# A nanobody against a Gilliamella apicola STY0301 family protein

A tryptophan in a loop is the most distinctive residue of this site, with a proline and a valine just before it and a mixed polar and hydrophobic strand nearby. The target is an STY0301 family protein from Gilliamella apicola, possibly one domain of it, and the binder is a nanobody. All structures and outcomes here are computed predictions, and none comes from an assay.

Target sequence: MLNNTKKIILFFSLLLAIVSTNCQAQEQTSTPVVSCPATMSDGHSVYSFYTASLYDSPVWNGIELVPDIDNKDRLRWTLNSTINPYFVCSYNEGHSIVFHIKQASYCEVINTPKQARCMP

Starting nanobody: QVQLQESGGGLVQAGGSLRLSCAASGSISSIDDMGWYRQAPGKEREFVAGIDGDGITYYADSVKGRFTISRDNAKNTVYLQMNSLKPEDTAVYYCAVLLIASGDDVTVTLSPAIYWGQGTQVTVSS

A model of the two together, with the target as the first chain:
């Protein structure tokens, strides 16, 4: 079988990277369905994460979805049962990772620090 | 990494049928979606039909009701049954596969995410 329906369980440990002087860390209480890796490799070079996009259907004929939240802090796409979502993590030099999303309520790009994920 | 071999193209009269096949080999464990594109002379390549790993099918409006996509996962092969062919269906048909990351194994690097076949000519005469 070429495709497996898999639970994507990315465990974020509680990461407190905050200097103890008036910094507030927001604890993450749920595990993302997927997260875009901060880097990817083709076996020769390492590429840094740049942004993500969401499509309804495969990217080759999919409709790129417009975020329902688009501000300086984040992009967000709220999902519903009418969407067959494909999440595309984009990397420098034109490389990408594609996830076929099965069980998520929204996906987002967070600008500071730059990261992207889909949440249950 | 992934090699695609198309077959089944040819010359057919309008109203006729053809069945295209595309077999995938190589590093195929990451293949999710398989599909077909076509390109007529002087036109941009366009999507024709696709099928995902769960068997959900997608069709361009111009081929709905006439073309049927299917796959045989044991053979890693996608098929396009083309019925009621029209001269407007004349094109080079390309097989394409989309590689997707698995949540259980994110160490697989996918670049490019889409692999293309070399194409097979379909010609529909009046």
């Amino acid at each position: 079988m070429l495709n497996n329906t898999k639970k994507i369980i990315l465990f974020f440990s509680l990461l407190l990277a905050i200097v103890s002087t008036n910094c507030q860390a927001q604890e993450q209480t749920s595990t993302p369905v997927v997260s875009c890796p901060a880097t990817m490799s083709d076996g020769h070079s390492v590429y840094s994460f740049y942004t993500a996009s969401l499509y309804d259907s495969p990217v080759w004929n999919g409709i790129e979805l417009v975020p329902d939240i688009d501000n300086k802090d984040r992009l967000r796409w709220t999902l519903n049962s009418t969407i067959n979502p494909y999440f595309v993590c984009s990397y420098n030099e034109g490389h990408s990772i594609v996830f076929h999303i099965k069980q998520a309520s929204y996906c987002e790009v967070i600008n500071t620090p730059k990261q992207a994920r889909c949440m249950p | 990494q992934v090699q695609l071999q198309e077959s089944g193209g040819g010359l057919v009269q309008a109203g006729g049928s053809l069945r295209l096949s595309c077999a995938a080999s190589g590093s195929i464990s990451s293949i999710d979606d398989m599909g077909w594109y076509r390109q007529a002379p002087g036109k941009e390549r366009e999507f024709v039909a696709g099928i995902d790993g769960d068997g959900i099918t997608y069709y361009a409006d111009s081929v709905k009701g006439r073309f049927t996509i299917s796959r045989d996962n044991a053979k890693n092969t996608v098929y396009l049954q083309m019925n009621s062919l029209k001269p407007e269906d004349t094109a080079v048909y390309y097989c394409a596969v989309l590689l997707i990351a698995s949540g259980d194994d994110v160490t697989v690097t996918l670049s490019p995410a889409i692999y293309w076949g070399q194409g097979t000519q379909v010609t529909v005469s009046s």

Numbering runs sequentially along each chain, with no antibody scheme. Mutations are always in the binder, and each design is compared with its parent, the best design up to that point.

## CDR1 and CDR3

The first design is D32H/G35L in CDR1. The starting nanobody has no reliable placement on the target, so neither old residue has known contacts. The design scores below the parent. It also lacks a dependable pose, leaving no contacts to explain why.

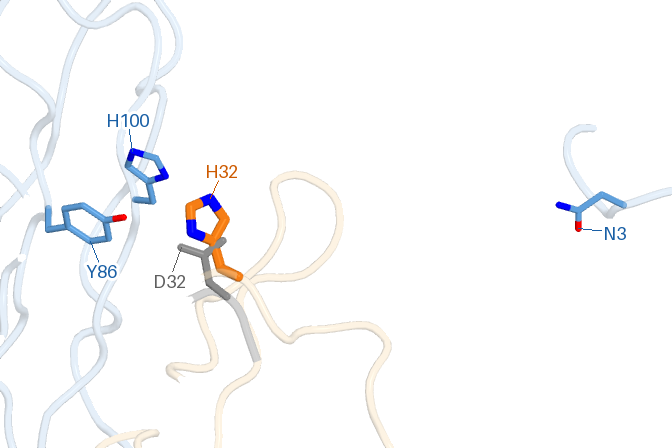
D32H near target N3, Y86 and H100, with the old side chain in gray, the new one in orange and target residues in blue. Dashes in these pictures mark polar contacts in a single prediction; the text goes by what most predictions agree on, which may be fewer bonds.

I100K puts a charge in CDR3, replacing an isoleucine whose partners are likewise unknown. Predicted affinity decreases. The binding mode remains unresolved, though the result may mean that this position prefers a nonpolar side chain.

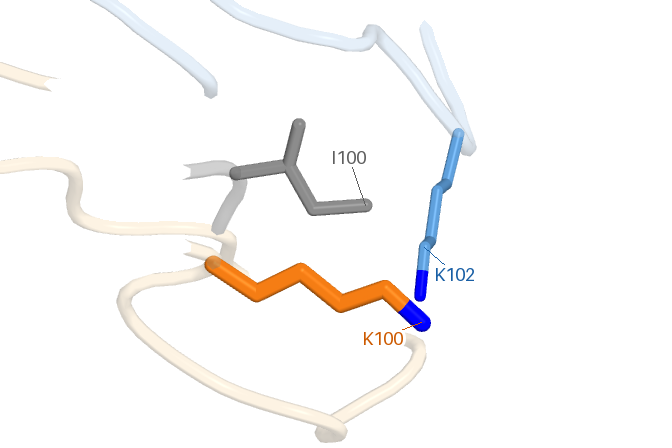
I100K and target K102, with the old binder laid onto the new pose.

I100V/D105E shortens that same isoleucine and lengthens a CDR3 aspartate, again with no established contacts. This design comes out ahead in the prediction and becomes the parent. A credible pose now appears, with binder V100 against target V98 and binder E105 grazing target P37. The valine has the more substantial contact, but the two mutations arrive together, so neither can take the credit alone.

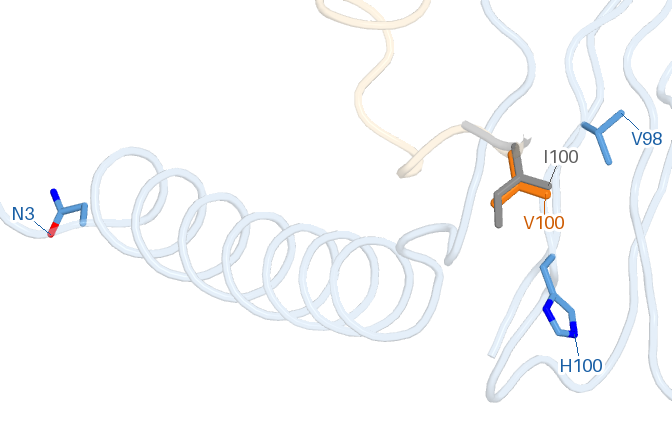
I100V with target N3, V98 and H100.

## CDR3 and the target strand around V98

V100L enlarges the residue resting on target V98. The result is expected to be a much weaker binder, and it no longer docks convincingly. Leucine is still hydrophobic, so the likely problem is shape: it reaches farther than valine and lacks the beta branch that suits an extended backbone.

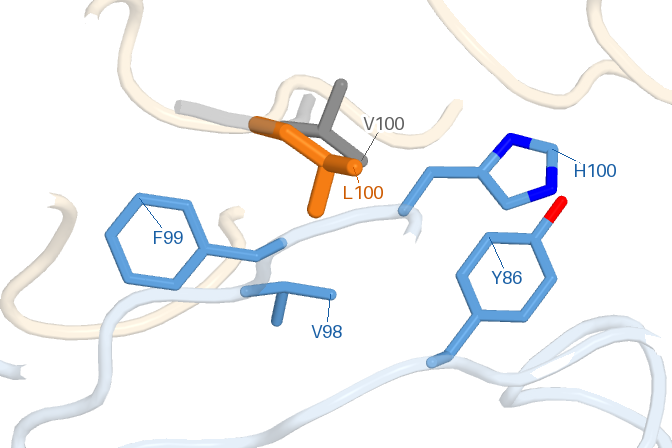
V100L laid onto the parent's pose, with target Y86, V98, F99 and H100.

T107V swaps a hydroxyl for a methyl at a CDR3 position with no consistent target contact. It scores below the parent, and the pose becomes uncertain. The contacts offer no explanation.

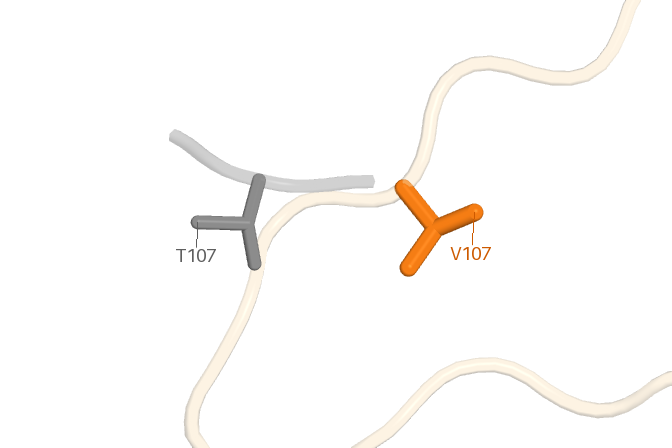
T107V laid onto the parent's pose, with no target residue close enough to draw.

Next is G35N/A101K. Binder G35 only brushes target W60, while binder A101 lies against target F99 and forms a backbone hydrogen bond with target V98. The modelled interface deteriorates sharply, and no clear pose survives. A long, charged lysine could disturb the close backbone pairing, although the asparagine may share the blame.

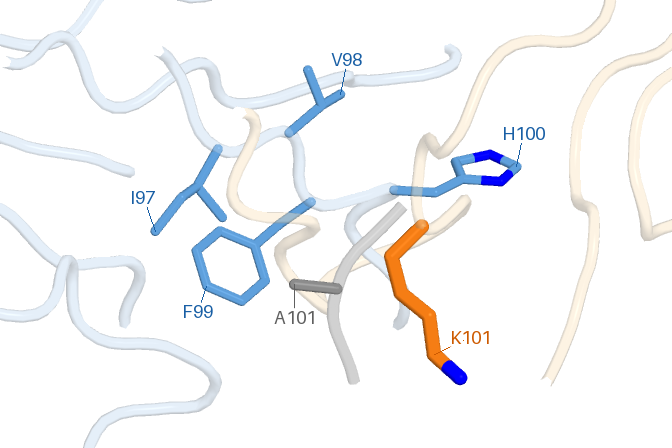
A101K laid onto the parent's pose, beside target I97, V98, F99 and H100.

T107V/A113L/I114F changes three CDR3 residues, of which only A113 makes even light regular contact, with target V98. This design comes out behind in the prediction and has no trustworthy pose. T107V already scores below this parent by itself, so little can be concluded about the two larger side chains.

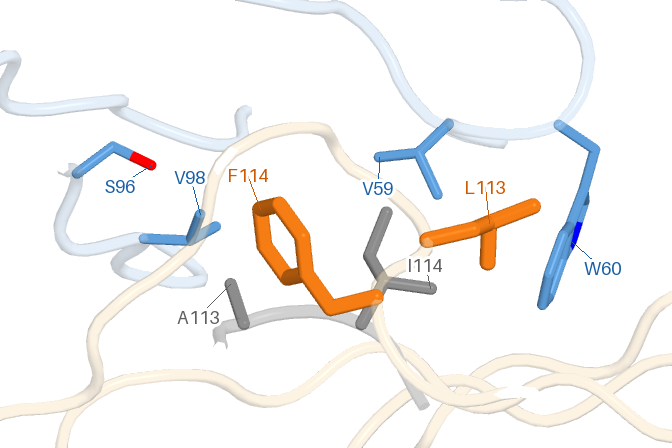
A113L and I114F with target V59, W60, S96 and V98.

A101R/E105Y/L110W alters the alanine paired with target V98, the glutamate near target P37, and a leucine that lightly touches target M40, S96 and I97. Predicted affinity decreases steeply. The binder loses its defined placement, plausibly because CDR3 cannot take so much extra bulk, but no single mutation is isolated.

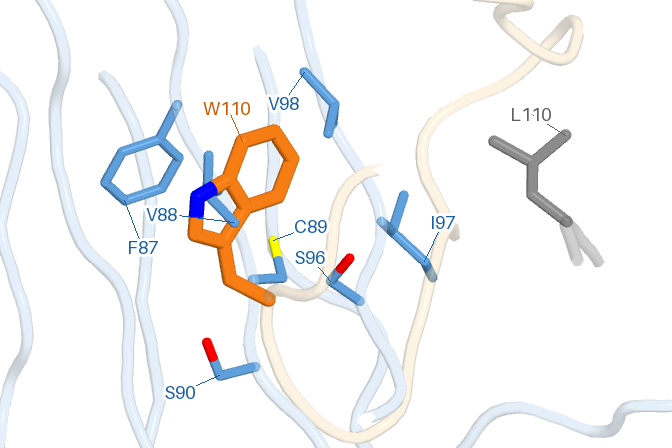
L110W laid onto the parent's pose, among target F87, V88, C89, S90, S96, I97 and V98.

V100N/L110F makes the valine on target V98 polar and turns the same lightly engaged leucine aromatic. It scores far below the parent, again without a settled pose. Asparagine is a poor chemical match for a valine partner, and phenylalanine may be too large. Either could be responsible.

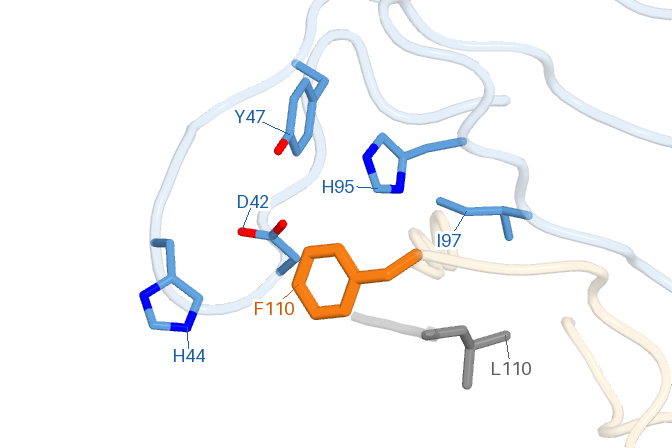
L110F laid onto the parent's pose, near target D42, H44, Y47, H95 and I97.

## CDR2 and CDR1, facing target K102 and Y86

D54Q neutralizes and lengthens a CDR2 aspartate that forms a salt bridge with target K102. The design is expected to be a weaker binder, and its placement is unreliable. Glutamine can hydrogen bond but cannot pair charges with lysine, which suggests that the salt bridge helps hold the nanobody in place.

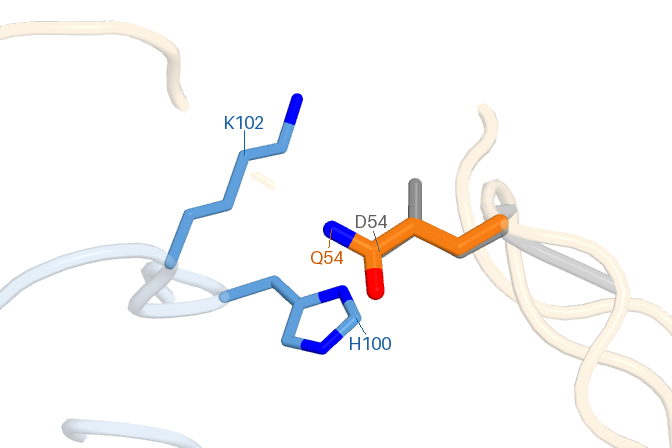
D54Q with target H100 and K102.

D33L/G35L/L98S spans CDR1 and CDR3. Binder D33 lies against target W60 and Y86 and hydrogen bonds to the latter, binder G35 skims target W60, and binder L98 sits against target V59, Y86 and V98. The design comes out far behind in the prediction, with no convincing pose. Trading a well-packed leucine for serine is a plausible cause, though crowding from the two CDR1 leucines is also possible.

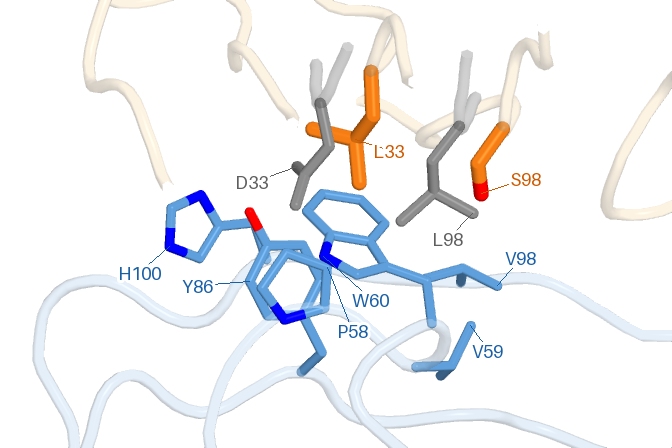
D33L and L98S with target P58, V59, W60, Y86, V98 and H100.

D33A alone trims the aspartate that touches target W60 and bonds to target Y86. The modelled interface improves, and this becomes the parent. Binder A33 now rests on target P58 and W60. Binder D52 picks up a hydrogen bond to target Y86, binder L98 reaches target P58, and binder V100 meets target H100. Meanwhile, binder D32 gives up its hydrogen bonds to target Y86 and H100, and its packing on the histidine.

A small nonpolar group probably suits the proline and tryptophan better than a carboxylate, which is costly to strip of water. The tyrosine still finds a polar partner elsewhere.

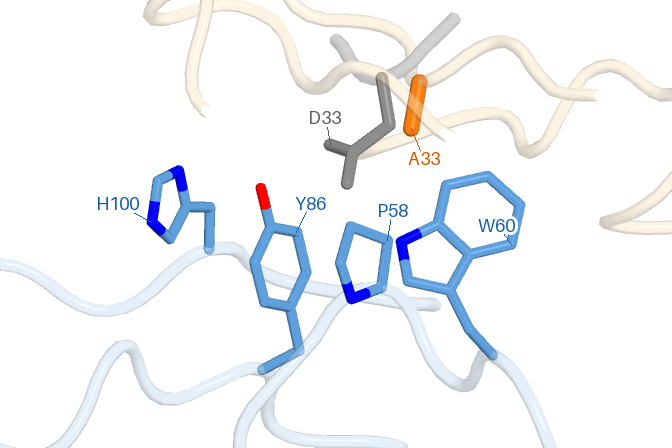
D33A with target P58, W60, Y86 and H100.

## The target loops around W60 and D42

G35L/T107V/T109S changes the glycine at the edge of target W60, a threonine with no regular partner, and another that lightly touches target S41 and D42. Predicted affinity increases, and all three mutations are carried forward.

The new residues do little directly. Binder L35 brushes target P58 and W60, binder V107 has no lasting contact, and binder S109 grazes target M40 and S41. Elsewhere, binder F47 gains packing on target V59 and binder V108 on target P37 and I97, while binder A33, Y37 and F47 stop packing on target W60. The benefit may come from this reseating. G35L and T107V both appear in earlier designs that score below their parents, so their effects seem to depend on context.

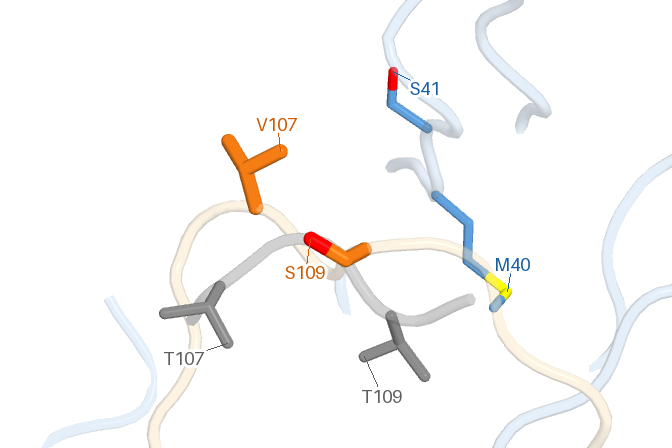
T109S and T107V with target M40 and S41.

S109T restores the threonine where serine lightly touches target M40 and S41. The prediction is essentially unchanged, and the parent stays. Threonine makes the same faint contacts, suggesting that the previous gain comes from G35L, T107V or both.

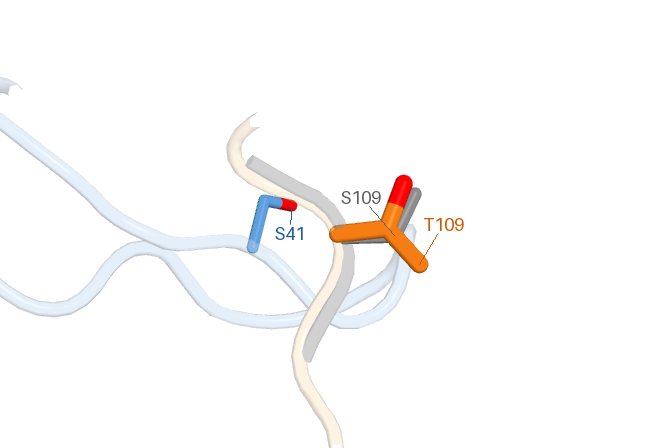
S109T beside target S41.

I114F places an aromatic ring where isoleucine now packs against target W60. It scores below the parent. The phenylalanine still meets the tryptophan, and packing is gained between binder L35 and target V59 and between binder Y37 and target W60. However, binder L98 loses target W60, and binder V108 loses both target P37 and its backbone hydrogen bond to target S41. The larger ring appears to shift CDR3 at the expense of those contacts.

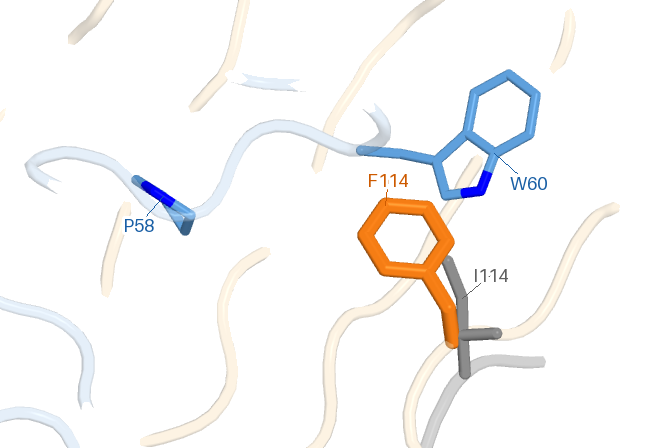
I114F with target P58 and W60.

## What the target wants

The best design carries D33A/G35L/I100V/D105E/T107V/T109S. It scores far above the starting nanobody, although its modelled interface is only moderately certain.

Final sequence: QVQLQESGGGLVQAGGSLRLSCAASGSISSIDAMLWYRQAPGKEREFVAGIDGDGITYYADSVKGRFTISRDNAKNTVYLQMNSLKPEDTAVYYCAVLLVASGDEVVVSLSPAIYWGQGTQVTVSS

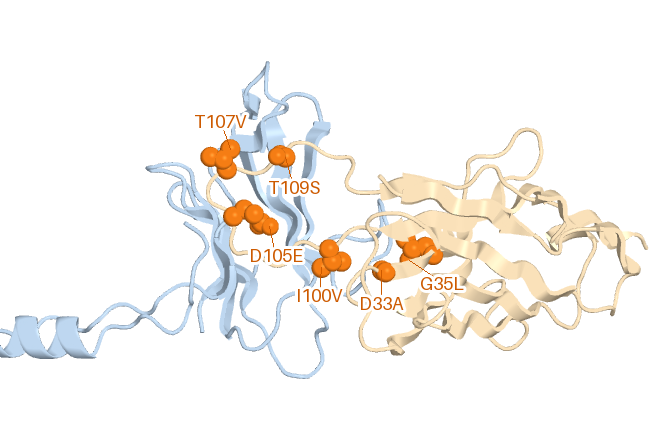
The final complex, with the target in pale blue, the binder in pale orange and the mutated side chains as orange spheres.

The predictions favor a CDR3 that pairs its backbone with the target: binder A101 with target V98, and binder V108 and L110 with target S41. Compact hydrophobic side chains support this, with binder V100 on target F99 and H100, V108 on target P37 and I97, and L110 among target M40, D42, Y47 and H95.

Around target P58 and W60, they favor aliphatic groups: alanine at binder 33 and 113, leucine at 98 and isoleucine at 114. Binder F47 covers target V59, and binder Y37 hydrogen bonds to the backbone of target W60. CDR2 supplies further polar contacts, with an acid at binder 54 for target K102, binder D52 bonding to target N84 and Y86, and binder Y58 bonding to target N84 while resting on target S57 and P58.

The clearest things to avoid, according to the predictions, are leucine or lysine at binder 100, phenylalanine at 114 and loss of the acid at 54. Long basic residues at 101, aromatics at 110 and serine at 98 also look unfavorable, but they are only tested alongside other mutations.